The target was a DUF218 domain-containing protein from Betaproteobacteria.

Target sequence: MVLAWWLRRRLPRLAGAGFAAGALTIWLAATPAVASLWIGSIEGLVPALPPGADVSAAQGIVVLSGGRSFNAPEYGAAQPDRTTSARMRYAARLARSSGLPVIPTGGGRARYGAPVGELMAQSFKQDYGIEVAAVEGAAVDTRENALRTRSLKPEWRTVVIVTSAFHMPRSVRAFEAAGFTVIAAPTDYRAEPIDSLYSWIPNQRALLTTQLAFQESLARVLALI

Starting minibinder: SIREEFRKLAKKLEKLLDRLAQSPSEDPDTAPGKAQNLFFFGSVGIMIAAAMAKAAGEMTPKTIRALIRAMDSLVDRTGKILD

Predicted complex (target, then binder):
């Protein structure tokens, strides 16, 4: 009785403190300025490839998949999602300007249908007029993207890697560990200018950006252990 | 031991984070989007619980094991969404 009375008196204060901490954390995470500073620090680790840069040392362009979209009735089949499409768009531009062959890399679970790498190959042909040199369709993580690409193209020594800028540091490490020399070509930049009061008003896109920054930061810390 | 549990958790977590990075999603109605949300909000909750336990002077071995098991459960549930 006395212990229960004491806990009931203390429980509202503990619940209130936890709720306030949670609310503040989510507010900050959804703040565009916070999201952009955090993701921008990761995106700055590997510099952008300058426009018109000479990539003739490479034997090919490897584009890492993001996700897929299952609701694409105008295509009649699943398609690369917005992240994958952004990576493909830049890879297609590099392929046209350089003449280099392209390899999409990305697998997926069998219950999701065709591997993302196969969806990318179809889209490269249909949307960009590019016949890919091969498809890497079995990788389930970044390490496998690199190793399976090595197996597909054992003669390739230098590759251009196209992926989202926030993911590029881990992608470069994985491909270098697989024996490649890497020309990094990051794209899909998520950081935005902090240039108005709207940079401090929470929104949905900022929350997603913070989630990506959190995941990449945690992955980097774990790699050091 | 707590060290062994943490090491097992760290390996599972690293593998999960690679899976999440392979399928970043802008759409919360997809499996990757749901997994990202569950993992982020679950992690925030666990970190707040850990911070509150430390501030209260209650970061005992029992509490540390409970936090490790909570994160392990979060990793398993997140992975199941991706499966």
């Amino acid at each position: 009785m006395v212990l229960a009375w004491w806990l009931r008196r203390r429980l509202p204060r503990l619940a209130g403190a936890g709720f306030a901490a949670g609310a503040l954390t989510i507010w900050l995470a959804a703040t565009p300025a916070v999201a952009s500073l955090w993701i921008g620090s990761i995106e700055g680790l590997v510099p952008a490839l300058p426009p018109g840069a000479d990539v003739s040392a490479a034997q090919g362009i490897v584009v890492l998949s993001g996700g897929r979209s299952f609701n694409a009735p105008e295509y009649g089949a699943a398609q690369p999602d917005r992240t994958t499409s952004a990576r493909m768009r830049y890879a297609a531009r590099l392929a046209r300007s350089s003449g280099l062959p392209v390899i999409p890399t990305g697998g997926g679970r069998a219950r999701y249908g065709a591997p993302v790498g196969e969806l990318m190959a179809q889209s490269f042909k249909q949307d960009y007029g590019i016949e890919v040199a091969a498809v890497e369709g079995a990788a389930v993580d970044t390490r496998e993207n690199a190793l399976r690409t090595r197996s597909l193209k054992p003669e390739w020594r230098t590759v251009v890697i196209v992926t989202s800028a926030f993911h590029m540091p881990r992608s470069v490490r994985a491909f270098e560990a697989a024996g490649f020399t890497v020309i990094a070509a990051p794209t899909d930049y998520r950081a935005e200018p902090i240039d108005s009061l709207y940079s401090w008003i929470p929104n949905q896109r900022a929350l997603l950006t913070t989630q990506l920054a959190f995941q990449e930061s945690l992955a980097r810390v774990l790699a050091l252990i | 031991s707590i060290r062994e549990e943490f090491r097992k958790l760290a390996k599972k977590l690293e593998k999960l984070l690679d899976r999440l990075a392979q399928s970043p999603s802008e759409d919360p109605d997809t499996a990757p989007g749901k997994a990202q949300n569950l993992f982020f909000f679950g992690s925030v909750g666990i970190m707040i619980a850990a911070a509150m336990a430390k501030a209260a002077g209650e970061m005992t071995p029992k509490t540390i094991r409970a936090l490790i098991r909570a994160m392990d459960s979060l990793v398993d549930r997140t992975g199941k969404i991706l499966d």

All structures and outcomes here were predicted by computation, not measured in the lab.

The first candidate combined P24G and G45E. The binder's P24 sat in a loop against target G66, T83 and F166, while its G45, in helix 2, had no steady partner. The pair ranked better than the start and became the working design. G24 only grazed target G66, G67 and D81, and E45 made no lasting contact. Removing proline's rigid ring may have let the loop relax, though neither change was tested alone.

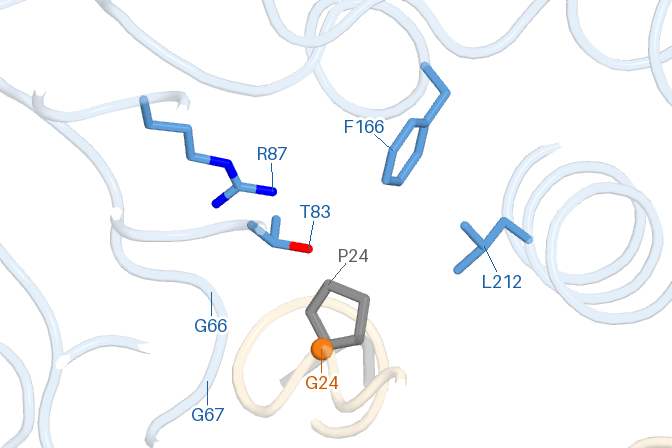
P24G near target G66, T83 and F166, with the old side chain in gray, the new residue in orange and the target's residues in blue. Only one of the repeated predictions is pictured each time, with dashes for its possible hydrogen bonds; only those that persist from model to model count as bonds in the text.

Next came L13Y and L82W. In binder helix 1, L13 rested on target L218 and L222; in helix 3, L82 made a backbone hydrogen bond to target Y112. Predicted binding was weaker, so both leucines stayed. Y13 touched the same two leucines, and W82 added a backbone bond to target R109. These contacts do not explain the drop, although either bulky ring may have fitted awkwardly.

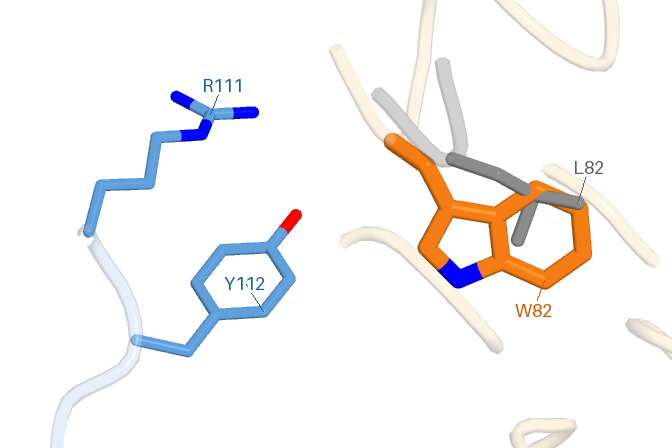
L82W beside target R111 and Y112.

Q22H and G24Q changed a helix 1 glutamine that lay against target V140 and the loop glycine that brushed target G66, G67 and D81. This candidate ranked about level with the working design and was not kept. H22 hydrogen-bonded to target N145 and the A139 backbone, while Q24 bonded backbone to backbone with target G67 and reached F166 and L212. New hydrogen bonds often just replace bonds to water, which may be why they brought no gain.

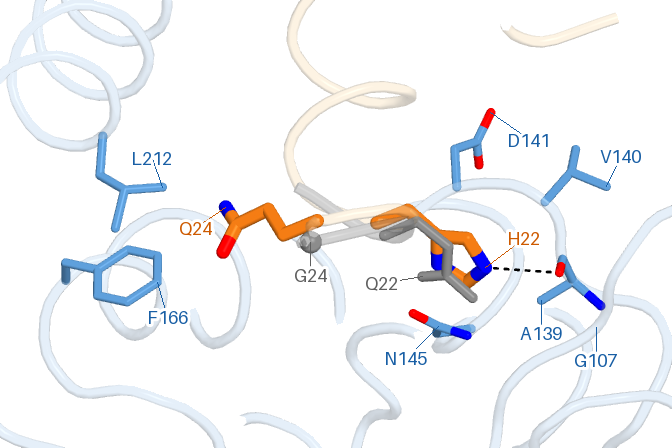
Q22H and G24Q among target A139, V140, N145, F166 and L212.

Another candidate paired E14D with F40H. The binder's E14, in helix 1, touched target L222, and its F40, in helix 2, nestled against target L207, Q211 and F214. Predicted affinity was far lower, and the pair was dropped. The binder shifted on the target. D14 formed a salt bridge with target R170, while H40 hydrogen-bonded to target Q211 but lost L207 and F214. Putting a smaller, polar ring on a hydrophobic patch is a plausible cause, but E14D may have contributed.

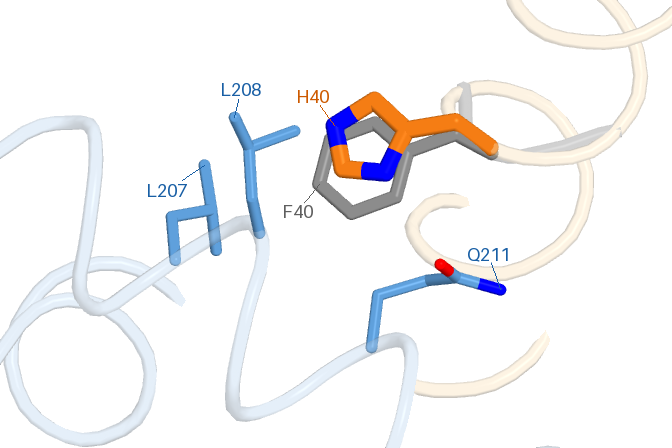
F40H near target L207, L208 and Q211, with the old binder overlaid on the new pose.

A31D put an acid in binder helix 2, where alanine had only skimmed target Y112. Predicted binding hardly moved, and the alanine stayed. D31 made a salt bridge with target R111 and a hydrogen bond to Y112, but the binder's D83 lost its salt bridge to target R109. One charge pair may simply have been traded for another.

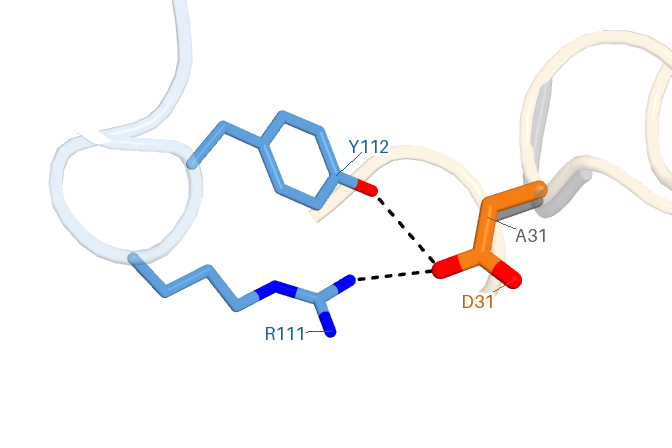
A31D beside target R111 and Y112.

V44G removed a helix 2 side chain that leaned on target T25. The candidate underperformed in silico by a wide margin and was set aside. G44 had no stable contact, and the binder's L20, N37 and F39 lost interactions with target Q215, Q211 and F214, respectively. Valine probably helped seat the helix, whereas glycine leaves a gap and tends to make helices less stable.

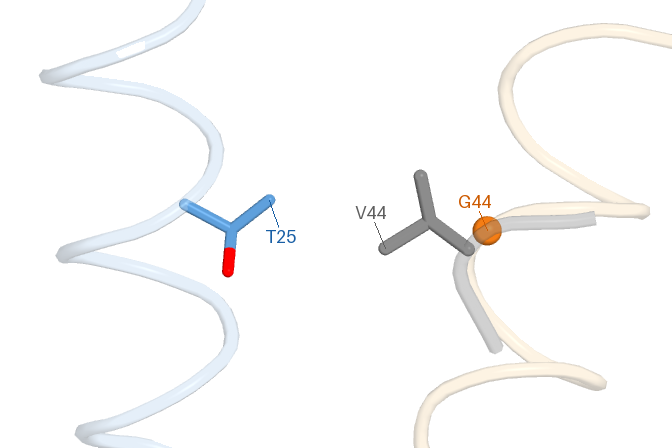
V44G opposite target T25.

With A21D, an aspartate replaced a binder helix 1 alanine that lightly touched target H167, R170 and E216. The ranking was essentially unchanged, so the working design stood. D21 pressed against target H167 and formed a salt bridge with R170, but it also came close to the target's negatively charged E216. Attraction and repulsion may have cancelled out.

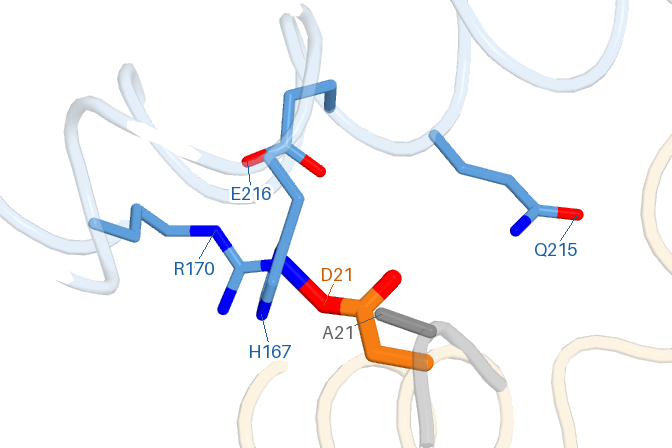
A21D among target H167, R170 and E216.

L17K swapped out a helix 1 leucine that lay across target Q215, L218 and A219. It ranked far worse and was discarded. The binder could not be placed on the target with confidence, so there were no new contacts to interpret. A likely reason is that this largely nonpolar spot offered little to compensate for burying lysine's charge.

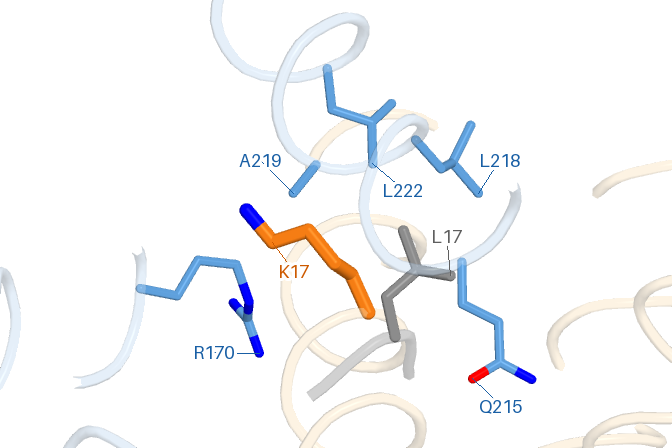
L17K with target Q215, L218 and A219.

F39Y added a hydroxyl to a helix 2 ring that sat on target F214 and L218. The result was expected to be a much weaker binder, and phenylalanine was retained. Y39 still met target F214 but touched Q215 in place of L218. The hydroxyl's need for a polar partner may have drawn the ring off its hydrophobic seat.

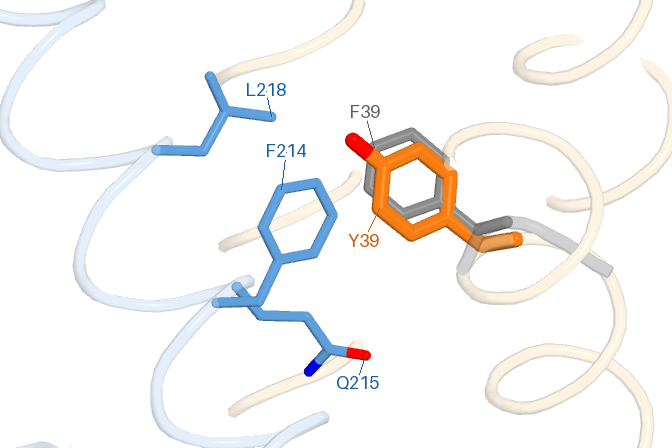
F39Y against target F214, Q215 and L218.

A10D and P32F were tried together. The binder's A10, in helix 1, just reached target L222, and its P32, in helix 2, rested on target F70. Predicted binding was much weaker, so neither was carried forward. D10 now pressed on target L222, while F32 found no consistent partner. A charge against a leucine, the lost proline contact, or both could account for the decline.

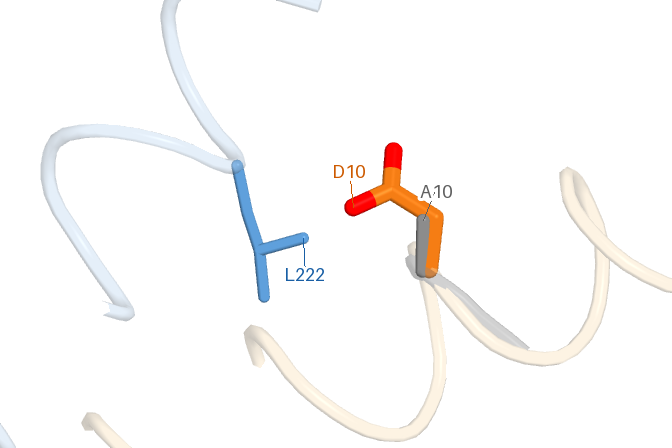
A10D next to target L222.

Q22E and G24P placed an acid where the binder's glutamine touched target V140 and restored proline where its glycine skimmed target G66, G67 and D81. The pair underperformed the working design in silico and was left behind. E22 hydrogen-bonded to target T142, N145 and H167 while lying against D141, and P24 regained target G66 and T83. A stiffer loop would fit the first candidate's result, but placing two acids together could also have carried a cost.

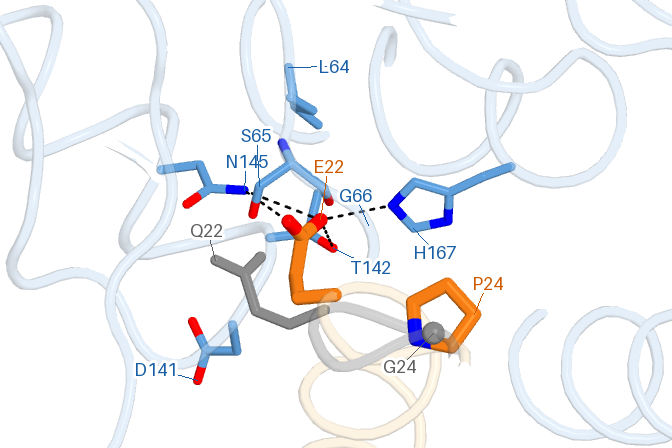
Q22E and G24P near target G66, D141, T142, N145 and H167.

Q22T changed that same glutamine, the neighbor of target V140, on its own. Predicted affinity stayed about the same, and glutamine remained. T22 touched target V140 and D141 and hydrogen-bonded to the T142 backbone, while the binder's F39 lost contact with target F214. This polar region seemed able to accommodate more than one neutral, hydrogen-bonding side chain.

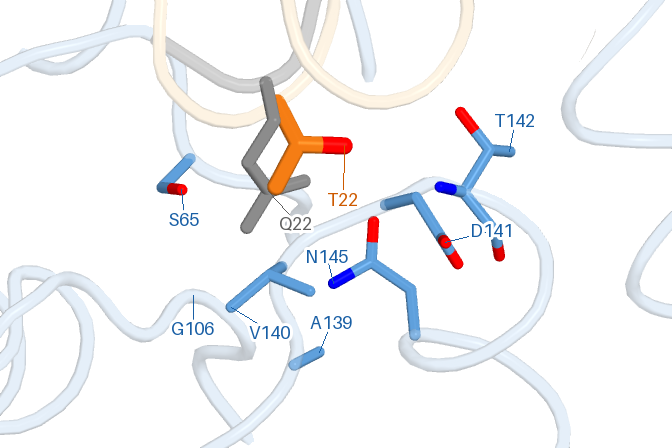
Q22T beside target V140, D141 and T142.

L13I and E14Q altered neighbors in binder helix 1, where L13 touched target L218 and L222, and E14 also met that L222. The candidate outperformed the working design in silico and took its place. I13 kept both leucine contacts, and Q14 stayed against target L222 while adding a hydrogen bond to its backbone. Unlike a charged glutamate, glutamine can donate a bond to a backbone carbonyl, and it may sit more easily beside a leucine. Isoleucine's shape could also have helped, so the credit cannot be assigned.

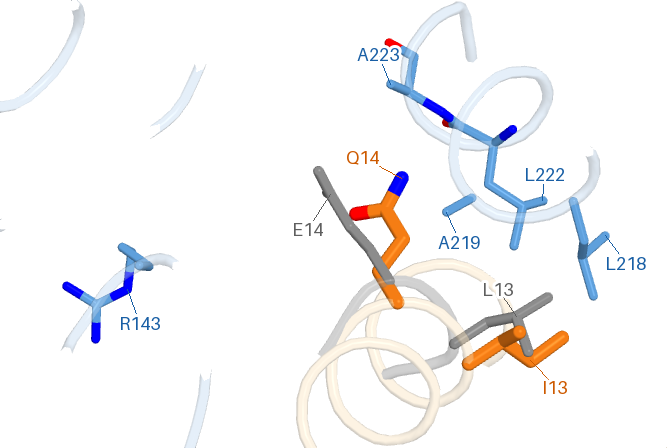
L13I and E14Q along target L218, A219 and L222.

Q36R followed, at a helix 2 glutamine that hydrogen-bonded to target Q211 and touched Q215. Predicted binding was stronger, and the change joined the working design. R36 kept the bond to target Q211 and lay against both that residue and L208. Arginine's long chain probably supplied nonpolar contact while its tip preserved the hydrogen bond.

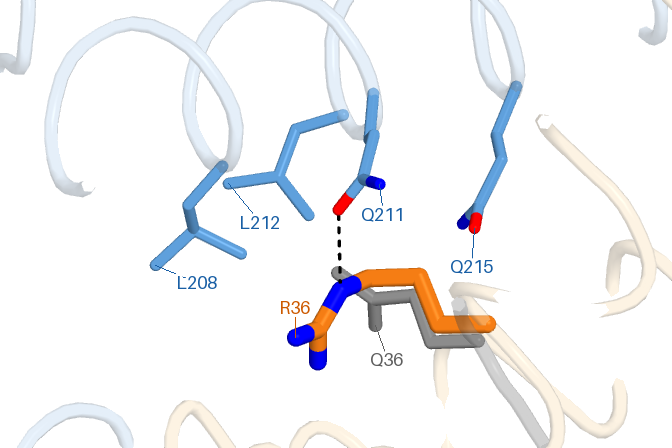
Q36R among target L208, Q211 and Q215.

E26S and E45F replaced two binder glutamates. In the loop, E26 hydrogen-bonded to target T83, formed a salt bridge with R190 and touched L208. In helix 2, E45 by now rested on target L3 and bonded to its backbone. This candidate ranked far worse, and both glutamates stayed. S26 kept only the contact with target L208, and F45 had no steady partner. Losing the polar anchors was the likely cause, though the two changes were not separated.

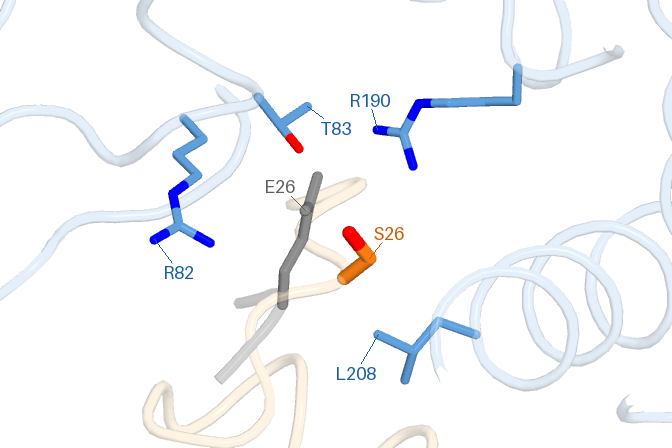
E26S near target T83, R190 and L208.

The best design overall carried L13I, E14Q, P24G, Q36R and G45E. It ranked far better than the start, and its interface was predicted with confidence.

Final minibinder: SIREEFRKLAKKIQKLLDRLAQSGSEDPDTAPGKARNLFFFGSVEIMIAAAMAKAAGEMTPKTIRALIRAMDSLVDRTGKILD

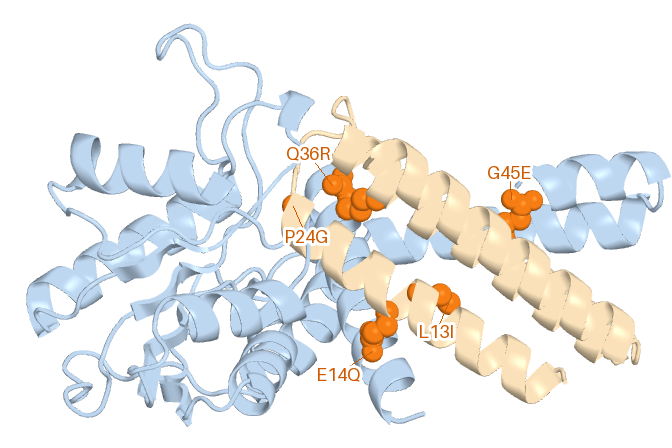
The final complex, with the target in pale blue, the binder in pale orange and the side chains that differ from the start as orange spheres.

Taken together, the predictions favored a hydrophobic center laid against the target helix bearing F214, L218 and L222. On the binder, that meant an aliphatic residue at 13, leucine at 17 and phenylalanines at 39 and 40, supported by valine at 44 against target T25. The evidence was clearest at binder positions 17, 39 and 44, where a charge, an added hydroxyl and a missing side chain, respectively, each sharply lowered predicted affinity.

Around that center, they favored binder side chains that both pack and hydrogen-bond: arginine at 36 against target L208 and Q211, glutamine at 14 by target A219 and L222, glutamate at 26 facing target T83 and R190, and glutamate at 45 by target L3. Of these, only the arginine was tested alone. Paired changes also cautioned against proline at binder position 24, aspartate at 10 and phenylalanine at 32. Extra polar contacts from binder positions 21, 22 and 31 brought no predicted gain, so a new salt bridge or hydrogen bond was not enough by itself.